User: The target is a Paenibacillus acyltransferase, with this sequence: MSGKITLGSYIHVAAYSALYGGDQGIFIEDFANISSRVSIYSISDDYSGETMTNPMVPEKYKHVTSEPIRIEKHSLIGSGSIVMPGVTIREGSSFGAFSFIKNDSNEWSINAGIPSKELKKRSMQALVLEQKWLEERGGLE

The starting binder is a nanobody: EVQLVESGGGLVQTGDSLRLSCAASGSTDSIDMMAWFRQAPGKQRELVARVDYNGGATYADFAKVRFTISRDTAKQTVYLQMSSLRPEDTAVYYCAVADTYHGYWGQGTQVTVSS

A model of the two together, with the target as the first chain:
């Protein structure tokens, strides 16, 4: 992990995952689940060929994209996936293994692919289960 | 298993009101959460409003003033009352419901608001 990273409650980040927050940051909300070997880049080099790359080159010859990444509540990012700068992973969206995530997702969607696309709608059942669990905890007190 | 039947969509003019209905039927009477989402052409699907089993409602910012979600527990039906409709409200509106075991989506109903 490097740069600005903000975590909510009940977050899981599995082994070998890399979070590059930069100045703009990575913001992860409650109940998000990041599987193993996920790479999250709020900073990325210019892949177009129009400018130079790498840290050994002066900044005046480069154009590094730096944009915040938001990973909203109940999101699931499958193993080996890559998240690009400026992406909002909307509430309840899930991504299959090895997804390339360069665009915002739909809320409560199941996504996969390179680049990732919505395959179908995802059940909101997690919201019901969360409500019941929180009520059990509150009711015990 | 639950079946969802959405109705009430159609073509209306700017400033009109429209009421969407979604009736849940089938093997369960214990729906814990009911919601409306919408998706406009070329845009991400977004929550419009959600209501839980004890009547608590959550609205998207754009819906807080103009739209009202309600449910009829006896009929297991959720309603979306939409007022002061604008062309920007043009979208497919989806009903969604969930209980402790399953979640379900409707097929969607088209709402088109002309100027």

How does it sit?

Model: All structures and binding effects here are computed, not measured, and numbering runs sequentially along each chain rather than by an antibody scheme. The binder's M33, A35, F37 and A96 gather around the target's M124, L127 and V128. CDR3 makes backbone hydrogen bonds to the target's S123 and Q125, while framework R45 forms a salt bridge with its E118. Each round is compared with the template, the best design so far.

User: The first round combines Y101W, H102Y and G103T in CDR3. The backbones of Y101 and G103 bond to the target's Q125 and S123, and H102 grazes both. Is predicted binding gained or reduced?

Model: Reduced. No reliable pose emerges. Three larger side chains may crowd the loop, but none can be blamed individually.

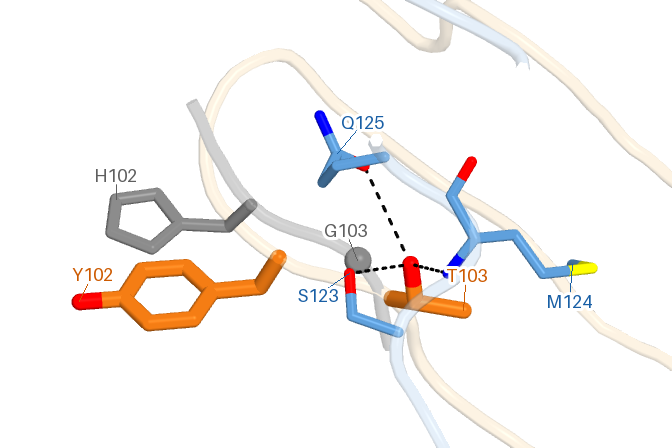
G103T and H102Y by the target's S123, M124 and Q125, with old side chains gray, new ones orange and target residues blue. Each close-up shows one of several predicted models, with close polar atoms joined by dashes; a bond that most other predictions lack is treated as absent in the text.

User: D32, D52 and A96 rest against the target's V128, Q131 and M124, respectively. Is the D32E, D52I, A96L variant a weaker or stronger partner in the model?

Model: Much weaker, it appears, with no dependable pose. Leucine might not fit beside M124, though the mutations aren't separated.

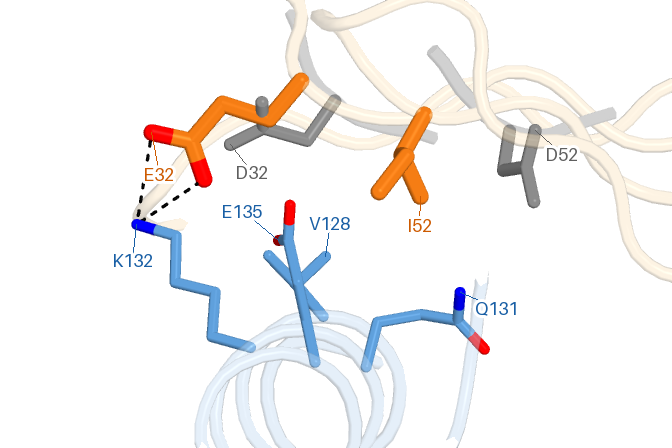
D32E and D52I with the target's V128, Q131, K132 and E135.

User: D52 meets the target's Q131, Y53 brushes it, and G103 bonds to S123. Weaker or stronger, as predicted: the binder with D52G, Y53D and G103P?

Model: Far weaker, and its placement is uncertain. Proline restricts the backbone and lacks an amide hydrogen, which could disrupt the S123 bond. The CDR2 mutations may also contribute.

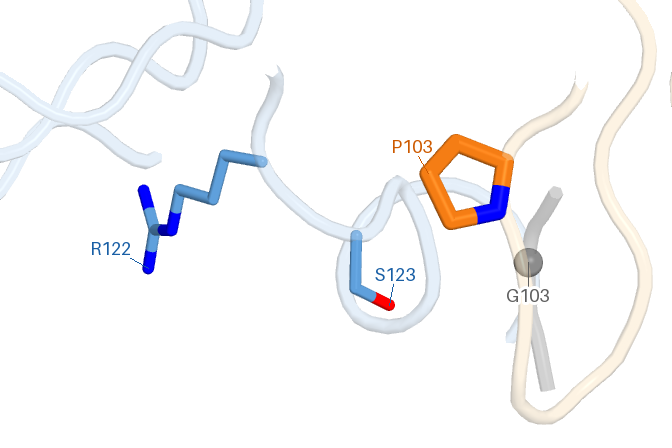
G103P beside the target's R122 and S123.

User: A98 only skims the target's M124, Q125 and V128. Is computed binding gained or reduced with A98V?

Model: Reduced, with no trustworthy pose. Light contact needn't mean spare room, and branched valine may already be too wide.

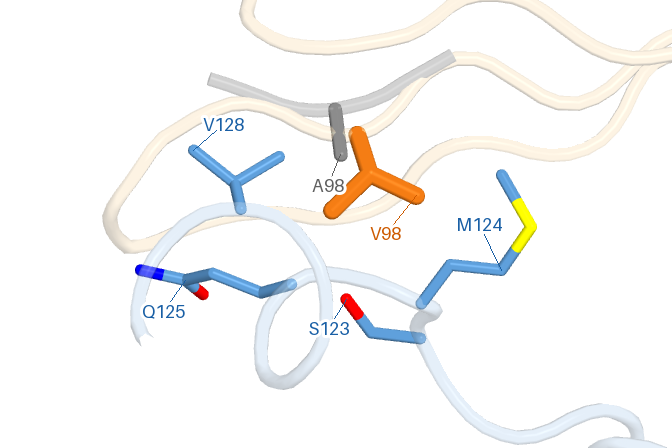
A98V, overlaid on the template's pose, with the target's S123, M124, Q125 and V128.

User: T100 has a backbone hydrogen bond to the target's Q125. Is the T100G variant a weaker or stronger predicted partner?

Model: Much weaker, it appears, and it finds no settled position. Glycine could still make that bond, so threonine may help by shaping the loop.

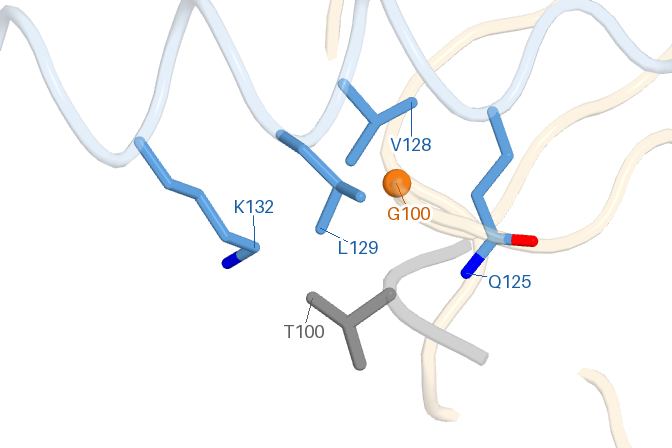
T100G on the template's pose, near the target's Q125, V128, L129 and K132.

User: Back to A98 and its faint contact with the target's M124, Q125 and V128. Weaker or stronger in the model: the binder with A98F?

Model: Far weaker, without a credible pose. Phenylalanine costs more than valine, consistent with a tight space.

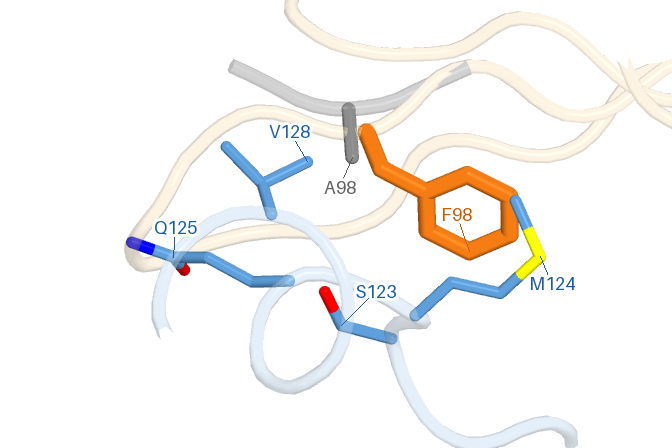
A98F superimposed on the template's pose, by the target's S123, M124, Q125 and V128.

User: D32 lies against the target's V128, R50 against L127, and G103 bonds to S123. Is predicted binding gained or reduced with D32H, R50H and G103A?

Model: Sharply reduced, leaving the pose unresolved. Histidine lacks arginine's reach and alanine limits backbone freedom, but the cause isn't isolated.

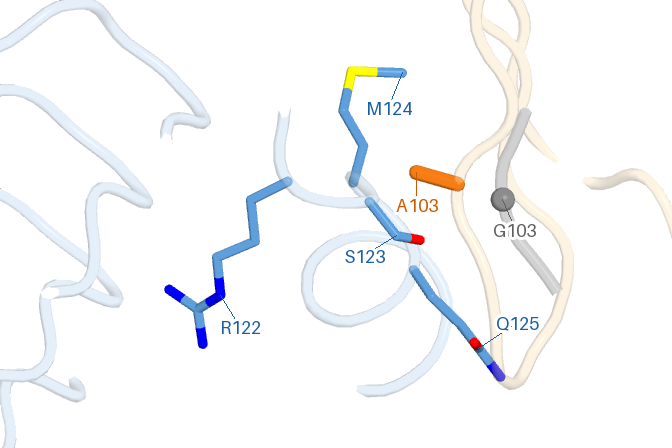
G103A on the template's pose, with the target's R122, S123, M124 and Q125.

User: Y53 grazes the target's Q131, D99 grazes Q125 and V128, and T100 bonds to Q125. Is the Y53S, D99K, T100D variant a weaker or stronger modelled partner?

Model: Much weaker, it appears, with no firm placement. It loses a ring and rearranges the charges on CDR3, and either could matter.

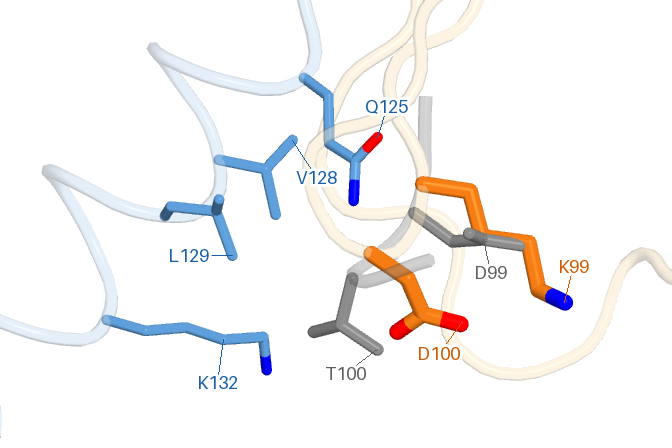
T100D and D99K overlaid on the template's pose, near the target's Q125, V128, L129 and K132.

User: Take T100 again, with its backbone bond to the target's Q125. Weaker or stronger, by prediction: the binder with T100P?

Model: Far weaker, and no convincing pose forms. Both flexible glycine and rigid proline lose, suggesting that threonine supports a particular loop shape.

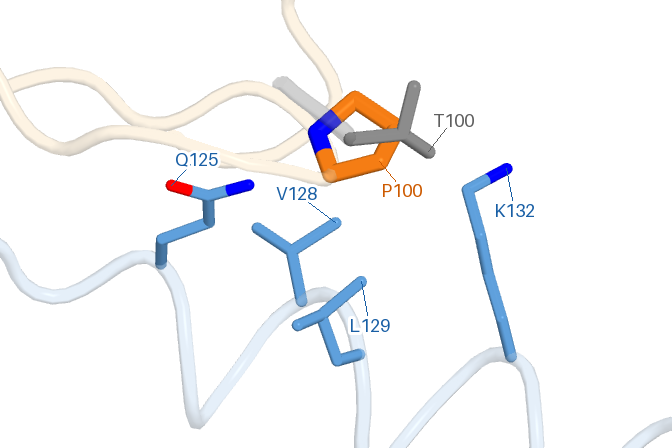
T100P on the template's pose, beside the target's Q125, V128, L129 and K132.

User: A96 sits against the target's M124. Is computed binding gained or reduced with A96W?

Model: Greatly reduced, with no reliable pose. Tryptophan probably takes space that M124 needs, as leucine may have earlier.

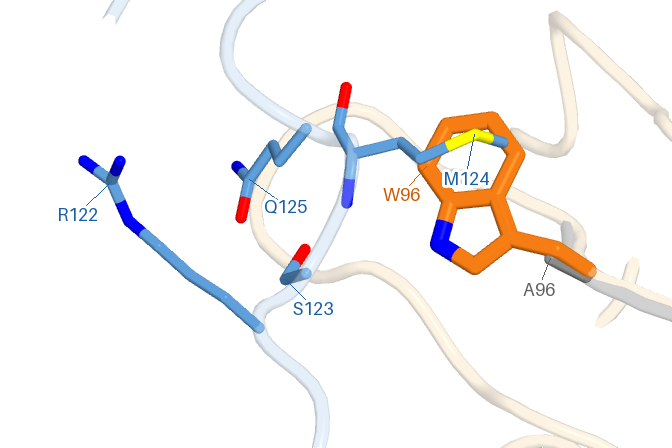
A96W laid onto the template's pose, with the target's R122, S123, M124 and Q125.

User: D52 contacts the target's Q131. Is the D52N variant a weaker or stronger predicted partner?

Model: Weaker, it appears, and its pose is uncertain. Asparagine keeps the size and removes the charge, but the contacts don't explain the loss.

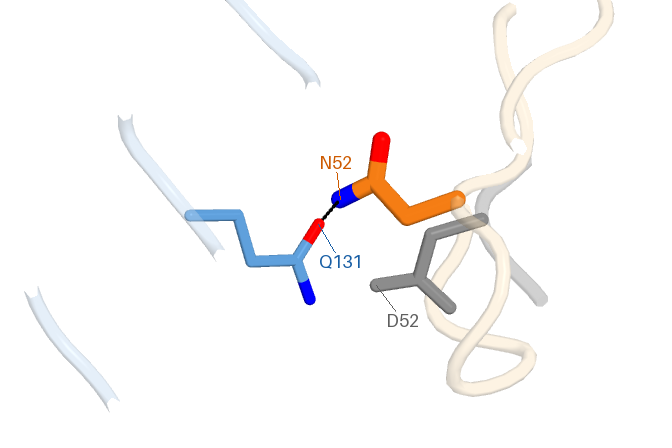
D52N beside the target's Q131.

User: Y53 brushes the target's Q131, T100 bonds to Q125, and H102 skims S123 and Q125. Weaker or stronger in the model: the binder with Y53R, T100G and H102D?

Model: Weaker, with no dependable pose. The drop is smaller than with T100G alone, so the other mutations may partly compensate.

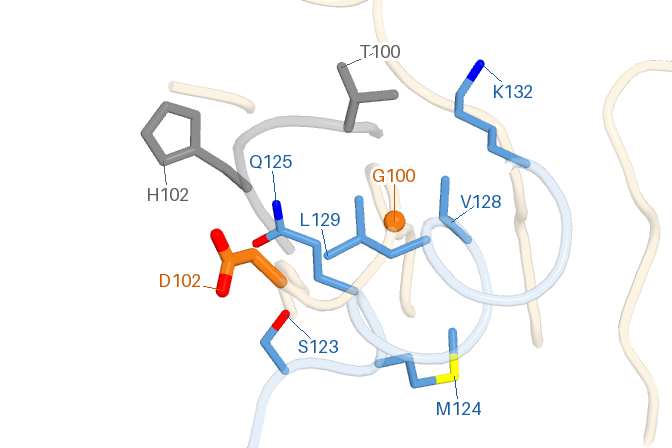
T100G and H102D on the template's pose, with the target's S123, M124, Q125, V128, L129 and K132.

User: M33 lies on the target's L127 and V128, while D99 and H102 lightly touch the area around Q125. Is predicted binding gained or reduced with M33L, D99K and H102N?

Model: Heavily reduced, and the binder can't be placed with confidence. D99K has now featured in two large losses, though never alone. The template is still the starting design.

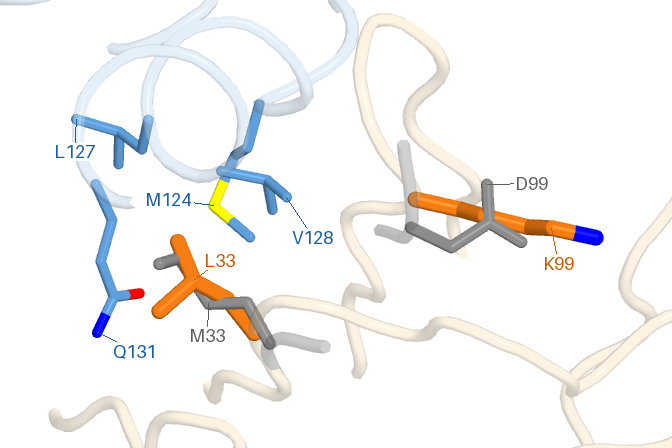
M33L and D99K overlaid on the template's pose, near the target's M124, L127, V128 and Q131.

User: D99 just reaches the target's Q125 and V128. Is the D99N variant a weaker or stronger modelled partner?

Model: Stronger, it appears, and it becomes the template. N99 touches the same residues just as lightly, but the binder's Y53 now packs against the target's K132 and E135, and T100 against L129. The effect seems indirect: a neutral amide may let the loops settle closer to the target's helix.

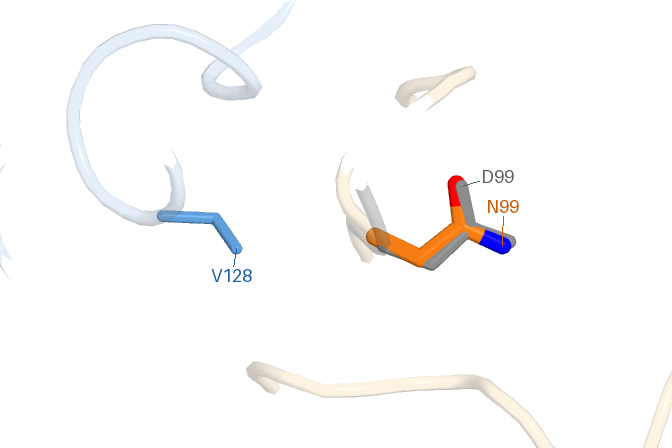
D99N next to the target's V128.

User: In that template, M33 rests on the target's L127 and V128, D52 meets Q131, and V97 has no lasting target contact. Weaker or stronger, as predicted: the binder with M33L, D52I and V97I?

Model: Stronger, so all three join D99N in the template. L33 adds the target's M124 to its contacts, I52 still meets Q131, and I97 stays off the interface. The binder's R50 gains a salt bridge to E91, Q44 bonds to the S105 backbone, and A35 touches M124, as it does in the starting design. F37 loses the target's W108, and G103 its bond to S123.

Leucine plausibly suits this hydrophobic patch, but the credit can't be divided. M33L and D52I each appear in an earlier losing combination, so context seems to matter.

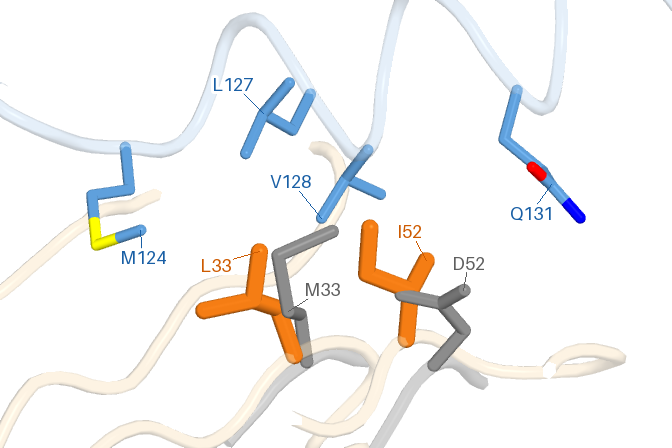
M33L and D52I with the target's M124, L127, V128 and Q131.

User: L33 now nestles against the target's M124, L127 and V128. Is computed binding gained or reduced with L33N?

Model: Greatly reduced, with no trustworthy pose. Asparagine is close to leucine in size but polar, and these side chains offer it no hydrogen bonds. The position probably needs to be hydrophobic.

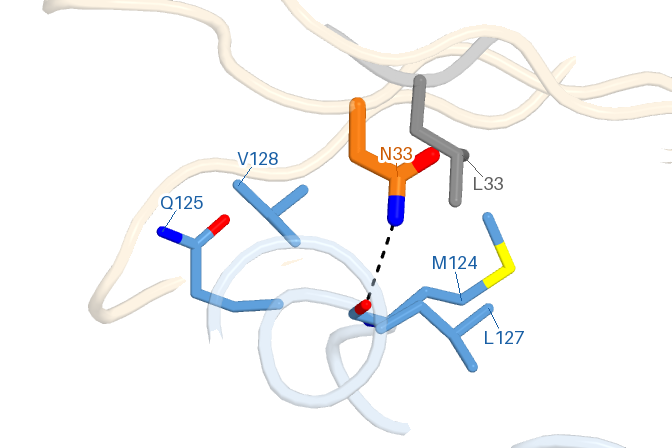
L33N by the target's M124, Q125, L127 and V128.

User: Which design is best overall?

Model: The template carrying M33L, D52I, V97I and D99N, which has a confidently modelled interface and is predicted to bind far better than the start.

Its sequence is: EVQLVESGGGLVQTGDSLRLSCAASGSTDSIDLMAWFRQAPGKQRELVARVIYNGGATYADFAKVRFTISRDTAKQTVYLQMSSLRPEDTAVYYCAIANTYHGYWGQGTQVTVSS

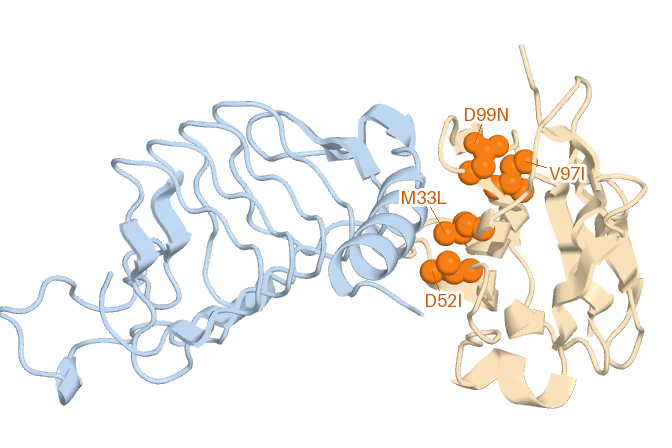
The final complex, with the target pale blue, the binder pale orange and side chains that differ from the start as orange spheres.

User: What does this target want from a binder?

Model: The predictions favor hydrophobic cover for the target's M124, L127 and V128, with leucine at binder position 33, supported by A35 and F37, and small residues at 96 and 98. In CDR3, they favor neutral asparagine at 99 and threonine at 100, where the backbones of T100 and Y101 hold the target's Q125.

Around that core, the best model has the binder's I52 against Q131, Y53 hydrogen bonding to E135 and the K132 backbone, and N54 also bonding to E135. The binder's R45 and R50 pair with E118 and E91, and its W105 lies on K121 and M124. Most of these outer contacts aren't tested individually.

The predictions argue against polar asparagine at 33, bulk at 96 or 98, glycine or proline at 100, and D52N on its own. Lysine at 99 and replacements for G103 are also suspect, though they appear only alongside other mutations.